An exposed β-strand edge flanked by hydrophobic side chains poses a double problem: a binder must supply backbone hydrogen bonds to the strand while fitting the uneven, oily surfaces on either side. A 66-residue minibinder faced such a site on the RNA 2',3'-cyclic phosphodiesterase from Vibrio.

Target sequence: MRVFYALTFTPSSRQAITHLQQKLAAVAKRNQMVDCDNFHITLEFVGEISQDDLERYANVIEQLHVENRYVEVTSIGAFGRGKEKLIWLAASQETWLMELQQQLAKQLAKLGFEPETRGYIPHITLARHTQLDGHIEQLTMVPQQLQLDTVALMESRRDGKKLRYIPLKKLNL

Starting binder: MNDDDLEYAYRLIKLKEDEDYVYFRLVFSLKKGDSVKEAELWFAPPKDKISEALELNIEYLKKFLQ

Modelled complex:
């Protein structure tokens, strides 16, 4: 099973992100919008684990201390070429969030997992395979707060063509 | 990680301004050896935070594109 650790959003914050996607849709010829049920900030990608390892990875959730329920988002960003852009929402690199990611990485190292050594960059993916067109100045945004509701171990499962993120273990915030 | 071989360039484009905010498009490129990656950010800092926001976004993109 493919797993990762993530922060998830309250329903009201999912709607705020959806509103930003609607602004993006107005200036995109094509896109693959992320489903609102899948909005998240990744803390650590683990990859493939066995069913026998699941309990060990799930128990890491119980060791986490999440001191804040809010994250600031400040910018819409675009990366990639022409018709194949990745569009994301940039999250502020707040000390509490960066420390949470480090705490998670330390706990995973105790399991023998080797965390990514590149710097952690918090973000929310809005769309993939996107071609921007028209009045892209409409993508500007003022800083806003989003409310978090869980930290979770998520399974990445593909049911036919639909990608779904299923919580295997979560801590309500 | 480290920035030893990194060169970057950016262009900051003012799009509009209202009573409280200035609205920007940041066009950014990062060169690492022979590889060049490009990205853009759209953001609107408060008027008294423009320099801080620009610096944070440049550092964000330097890390994001590595």
């Amino acid at each position: 099973m493919r797993v990762f650790y993530a922060l998830t959003f309250t329903p009201s914050s999912r709607q705020a992100i959806t509103h930003l996607q609607q602004k993006l849709a107005a200036v995109a010829k094509r896109n693959q919008m992320v489903d609102c049920d899948n909005f998240h900030i990744t803390l650590e990608f683990v990859g493939e684990i066995s069913q026998d390892d699941l309990e060990r990875y799930a128990n890491v959730i119980e060791q986490l201390h999440v001191e804040n329920r809010y994250v600031e988002v400040t910018s819409i960003g675009a990366f990639g070429r022409g018709k194949e852009k990745l569009i994301w929402l940039a999250a502020s690199q707040e000390t509490w969030l960066m420390e949470l990611q480090q705490q998670l990485a330390k706990q995973l190292a105790k399991l023998g997992f080797e965390p990514e050594t590149r710097g952690y960059i918090p973000h929310i993916t809005l769309a993939r395979h996107t071609q921007l067109d028209g009045h892209i100045e409409q993508l500007t945004m003022v800083p806003q707060q989003l409310q978090l509701d869980t930290v979770a171990l998520m399974e990445s499962r593909r049911d036919g063509k639909k990608l779904r993120y299923i919580p295997l273990k979560k801590l309500n915030l | 990680m480290n920035d030893d071989d990194l060169e970057y360039a950016y262009r900051l484009i003012k799009l509009k301004e209202d009573e409280d905010y200035v609205y920007f498009r940041l066009v950014f490129s990062l060169k690492k050896g022979d590889s060049v990656k490009e990205a853009e950010l759209w953001f609107a800092p408060p008027k008294d935070k423009i320099s801080e926001a620009l610096e944070l976004n440049i550092e964000y993109l330097k890390k994001f594109l590595q």

All structures and binding changes described here were computed, not measured.

In the starting design, the binder's third strand paired with the target backbone at Ile76 and Ala78. Its sheet covered the target's Ile136 to Val142 stretch, and its helix lay against the target's Trp88 and Ile121. Each mutant was compared with the baseline, the best design up to that point.

The first swap, W42F, changed a third-strand tryptophan that shared a backbone hydrogen bond with target Ile76 and touched Ile76, Gly77, Ala78, Leu132, Ile136, Leu139 and Thr140. The mutant was a better predicted binder and became the baseline. Phe42 kept the backbone bond but packed against only Ile136, Leu139 and Thr140. Elsewhere, binder Ala39 met target Phe79, while contacts with target His123 and Arg118 disappeared. A single ring apparently sufficed for this patch, though the contacts did not explain the gain.

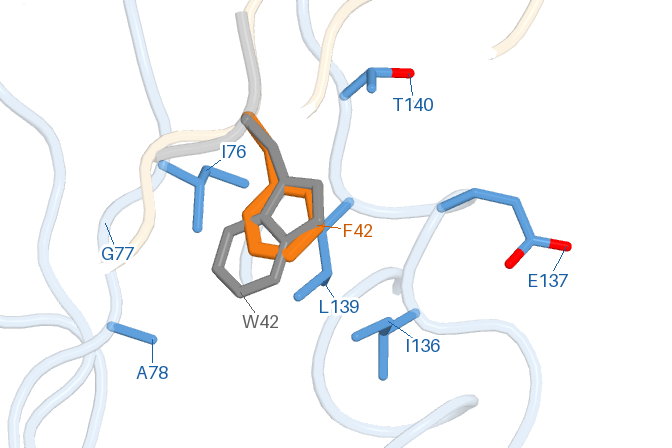
W42F, with the old side chain in gray, the new one in orange and target residues, including Ile76, Ile136, Leu139 and Thr140, in blue. Throughout, dashed lines are the polar contacts of just the one model drawn; the text counts only contacts that most of the models share.

On the same strand, A39W replaced the methyl group resting on target Phe79 with an indole. Predicted binding was far weaker, and the binder could not be placed reliably. There was probably too little room for so large a ring beside the paired strands.

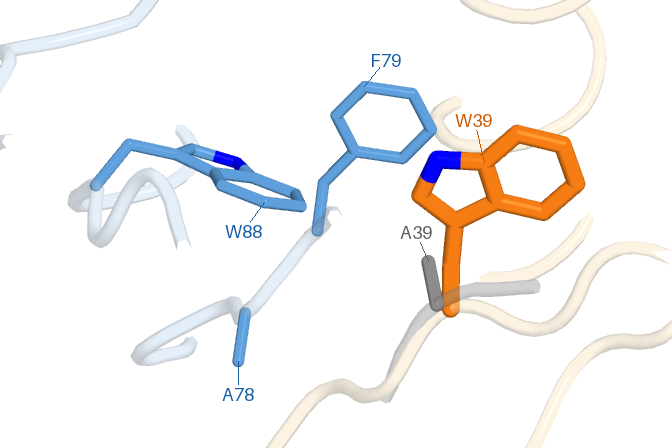
A39W overlaid on the baseline pose, with target Ala78, Phe79 and Trp88.

Binder Tyr23, on the second strand, lay against target Thr140, and Y23E exchanged it for a carboxylate. This swap was predicted to be strongly deleterious. Glu23 still touched Thr140 and even hydrogen-bonded to it, and binder Phe64 regained target His123. However, binder Ala44 left target Val142, and the helix lost hydrogen bonds to target Trp88 and Gln93. One new bond may not have repaid the cost of putting a charge beside a largely nonpolar surface.

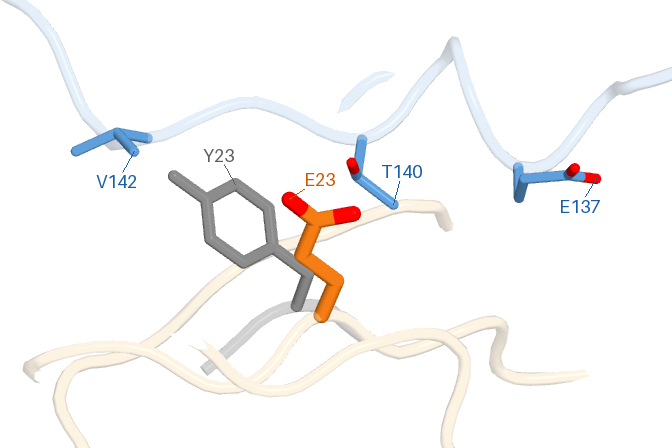
Y23E beside target Glu137, Thr140 and Val142.

L41M put an unbranched chain in place of a third-strand leucine that contacted target Ser75 and Trp88. Predicted binding was stronger, and the swap was carried forward. Met41 touched only Ser75 in this model, but binder Asn57 gained a hydrogen bond to that serine and Phe64 reached target His123. Methionine's flexibility may have let the helix settle more comfortably.

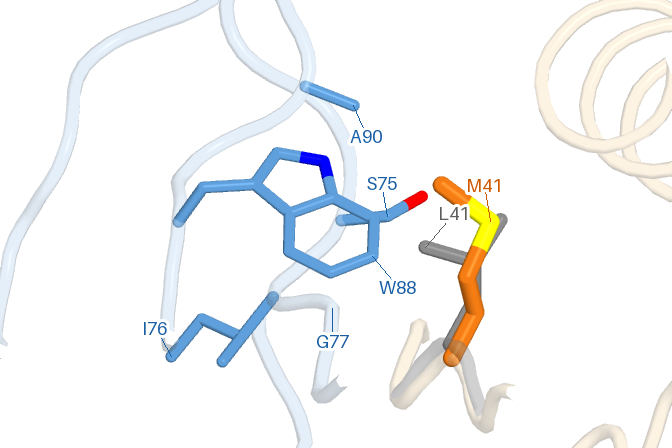
L41M with target Ser75, Gly77 and Trp88.

N57K turned the helix asparagine bonded to target Ser75 into lysine. The result was a much poorer predicted binder, with no dependable docked arrangement. A long, charged side chain probably could not reproduce the short amide's fit against the serine.

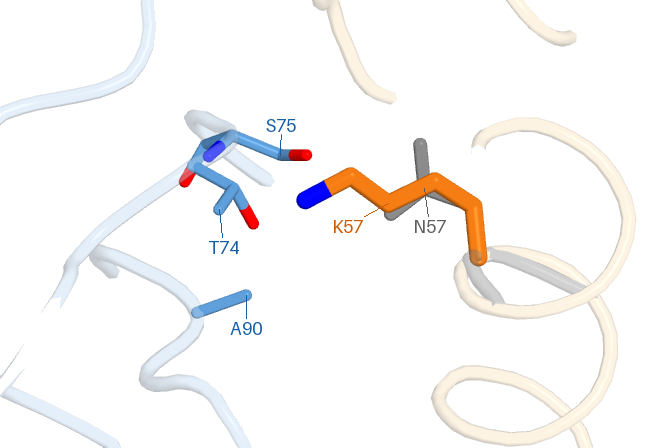
N57K superimposed on the baseline pose, near target Thr74, Ser75 and Ala90.

Binder Met41, in contact with target Ser75, became isoleucine in M41I. Predicted binding was much weaker. Ile41 nevertheless touched both Ser75 and Gly77, and binder Arg25 picked up target Ile136, so contacts alone did not account for the result. Unlike leucine and methionine, isoleucine branches right beside the backbone, which may have crowded the paired strands.

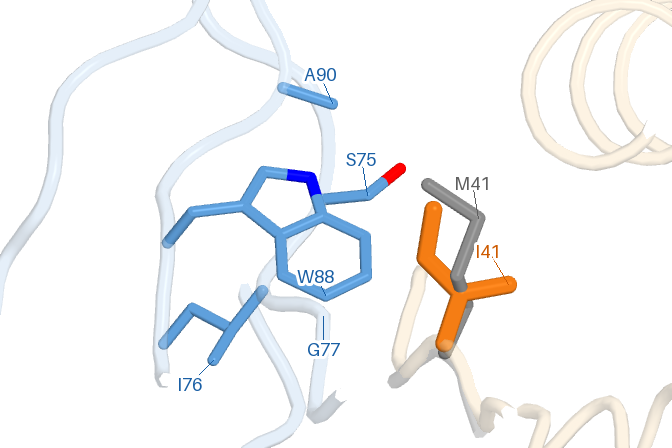
M41I with target Ser75, Gly77 and Trp88.

In the helix, F64Y added a hydroxyl to a ring nestled among target Trp88, Ile121 and His123. The swap was predicted to be deleterious. Tyr64 kept Trp88 and Ile121, traded His123 for Phe79 and formed a hydrogen bond to Trp88. Stripping water from the hydroxyl perhaps cost more than that bond returned.

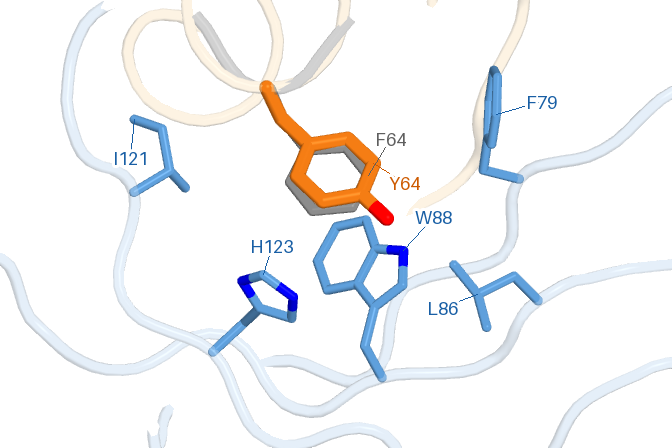
F64Y among target Phe79, Trp88, Ile121 and His123.

L56A shortened a helix leucine that had no consistent contact with the target. This mutant was a better predicted binder and took over as the baseline. Ala56 made no lasting contact either, leaving no direct explanation. Alanine favors helices, so the effect may have arisen within the binder.

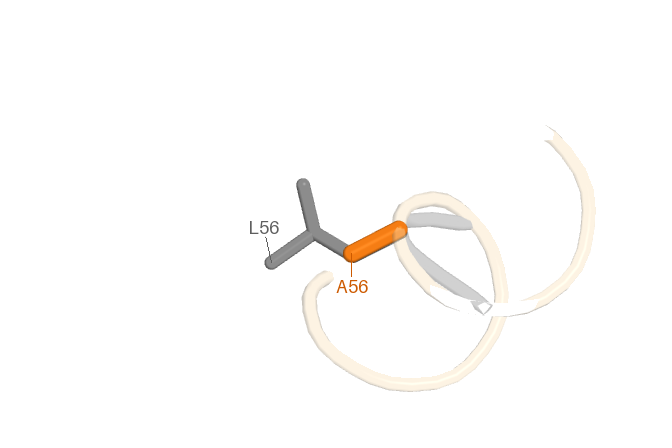
L56A, with no target residue near enough to be drawn.

On this new background, N57K again replaced the binder asparagine that hydrogen-bonded to target Ser75. Predicted binding was once more far weaker. The binder adopted a different pose, in which Lys57 had no stable partner on the target. Together, the two lysine mutants suggested that this position helped set the binder's orientation.

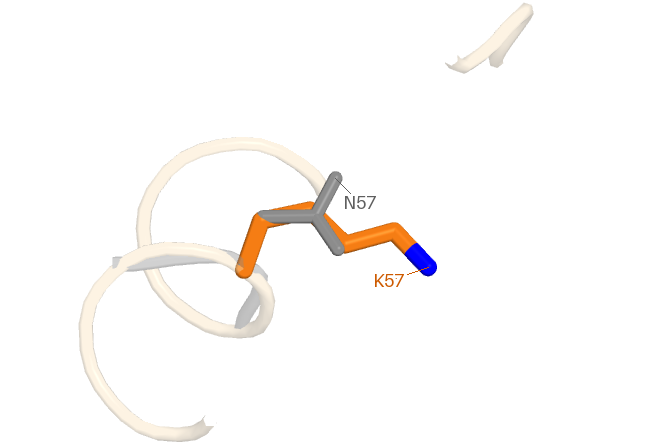
N57K with the earlier binder laid onto the mutant's pose and no target residue within drawing range.

E7S removed a negative charge from the first strand, where binder Glu7 made no persistent target contact. The swap was predicted to be beneficial and was kept. Ser7 did not engage the target either, but binder Ala39 regained target Phe79 and binder Pro46 met target Pro143. A subtle shift in seating could have been responsible, although its link to position 7 was unclear.

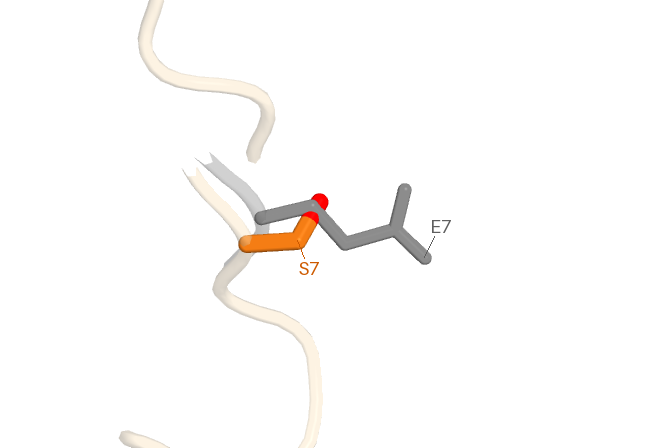
E7S, with no target residue close enough to appear.

F42W restored the original tryptophan where binder Phe42 bonded to the backbone of target Ile76 and covered Ile136, Leu139 and Thr140. Predicted binding was essentially unchanged, so phenylalanine stayed. Trp42 recovered its broader footprint and added a hydrogen bond to the Ile136 backbone. Meanwhile, binder Ala39 lost target Phe79, and Met41 lost a contact it had by then acquired with target Trp88. These changes may have cancelled out, and phenylalanine's earlier advantage seemed to depend on the surrounding sequence.

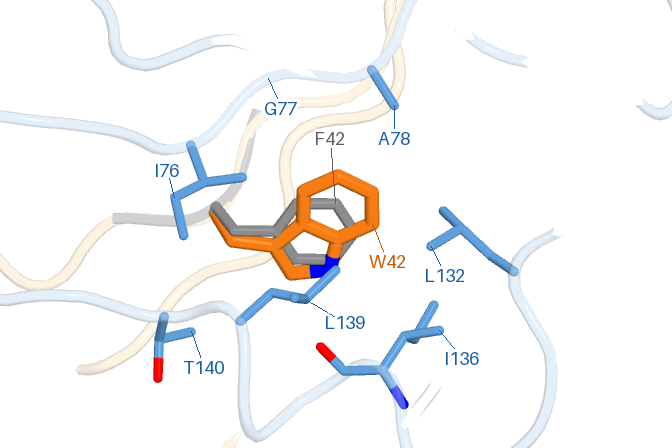
F42W against target Ile76, Leu132, Ile136, Leu139 and Thr140.

A39L placed a medium-sized aliphatic chain where binder Ala39 touched target Phe79. The mutant was a far poorer predicted binder, and its position on the target was uncertain. With leucine behaving like tryptophan, limited space was the likeliest explanation for both.

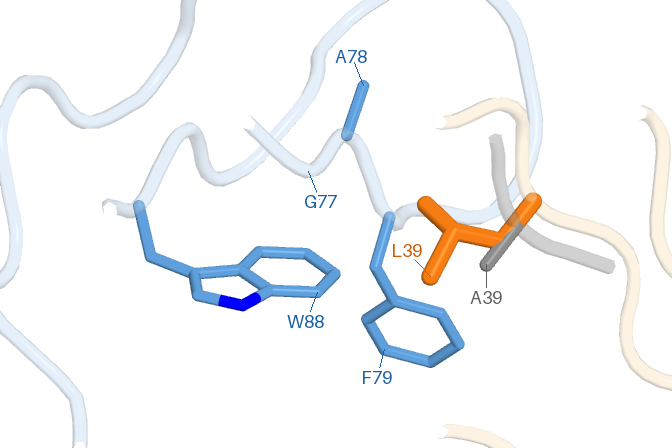
A39L overlaid on the baseline pose, with target Gly77, Ala78, Phe79 and Trp88.

Binder Phe24, on the second strand, only grazed target Thr140, and F24D made it an aspartate. This was predicted to be highly deleterious. No well-defined complex emerged. The ring may have supported the binder's own fold, a role ill suited to a charged residue that is also a poor strand former.

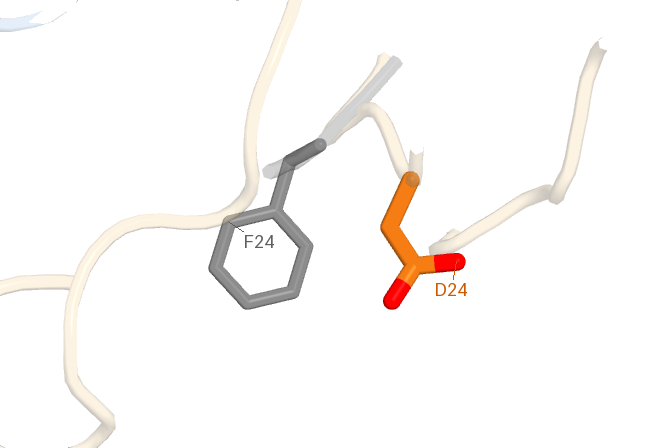
F24D set onto the baseline pose, with no target residue near enough to show.

In the loop after the third strand, P45W replaced a proline that lacked any regular target contact. Predicted binding was much weaker. Trp45 reached target Thr74 and Pro143, while binder Glu38 gained a backbone bond with target Gly80 and touched Arg81. In exchange, binder Met41 and Pro46 lost target Ser75 and Pro143, respectively. Proline's rigidity may have mattered more to the loop than the added surface.

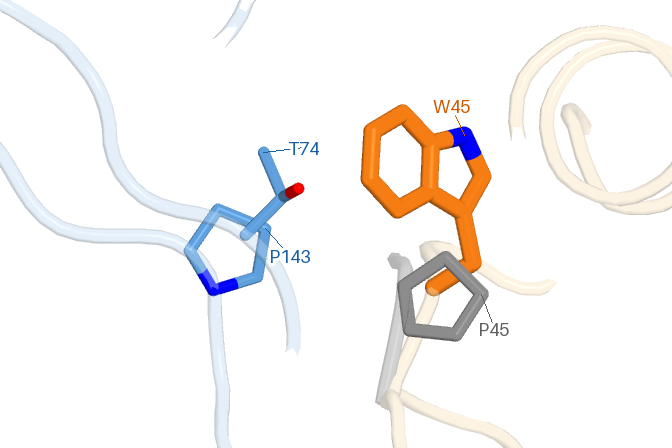
P45W beside target Thr74 and Pro143.

A44Y enlarged the neighboring loop alanine, which shared a backbone hydrogen bond with target Met141 and sat against Val142. It gave a much poorer predicted binder, for which no trustworthy pose was found. Backbone pairing holds two chains close together, and there was probably no space for a phenol ring.

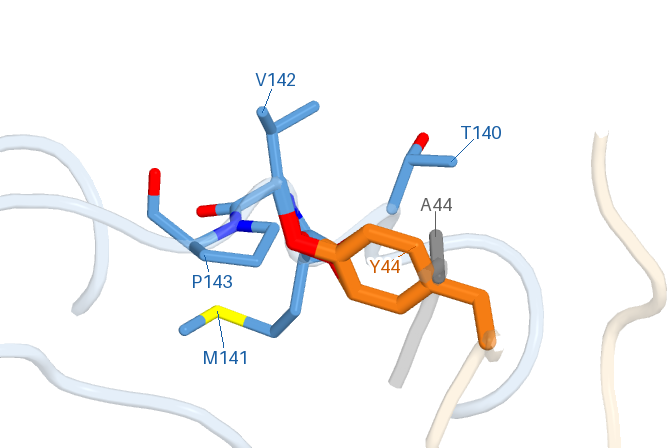
A44Y superimposed on the baseline pose, along target Thr140, Met141, Val142 and Pro143.

F42Y added a hydroxyl to binder Phe42, which paired with target Ile76 and lay over Ile136, Leu139 and Thr140. The swap was predicted to be neutral and was not adopted. Tyr42 preserved those interactions and also packed against Ile76, while binder Met41 lost target Trp88. The patch appeared to tolerate all three aromatic residues tried.

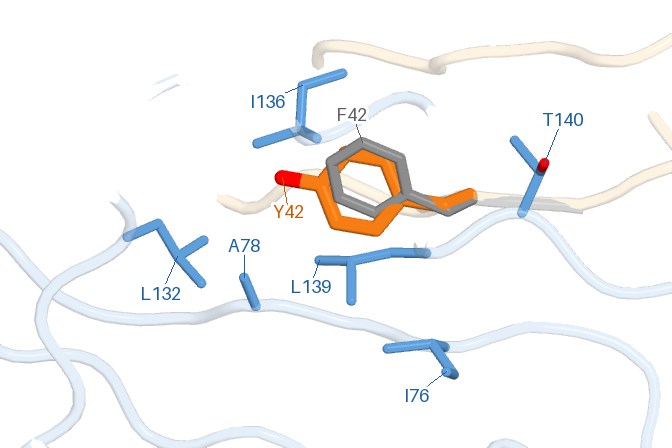
F42Y with target Ile76, Ile136, Leu139 and Thr140.

The best design overall combined E7S, L41M, W42F and L56A. It was a far better predicted binder than the start, with a confidently modelled interface.

Final binder: MNDDDLSYAYRLIKLKEDEDYVYFRLVFSLKKGDSVKEAEMFFAPPKDKISEALEANIEYLKKFLQ

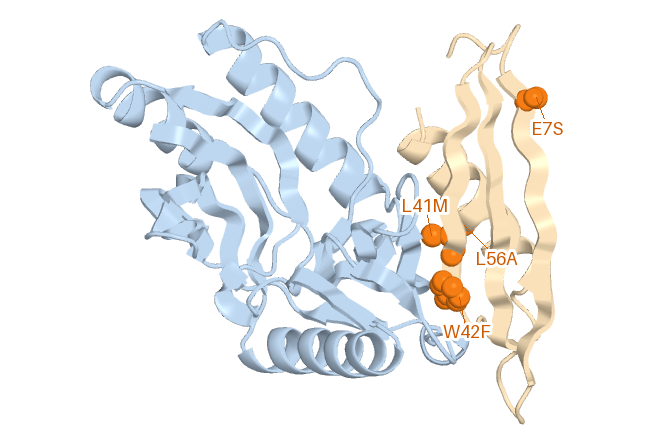
The final complex, with the target in pale blue, the binder in pale orange and side chains that differ from the start as orange spheres.

Against this target, the predictions favored a binder whose positions 40, 42 and 44 made backbone hydrogen bonds to target Ala78, Ile76 and Met141. Along that segment, they preferred small alanines at 39 and 44, flexible methionine at 41 and an aromatic ring at 42. Tyrosine at 23 suited target Thr140. In the helix, Asn57 supplied a compact polar partner for target Ser75, while Tyr60, which was never varied, joined Phe64 over target Trp88 and Ile121. Away from the interface, serine at 7 and alanine at 56 were favored for less obvious reasons.

The predictions argued against bulk at 39 or 44, β-branching at 41, a hydroxyl at 64, tryptophan in place of Pro45, and the charges tried at 23, 24 and 57. Extra contacts alone were a poor guide to stronger predicted binding.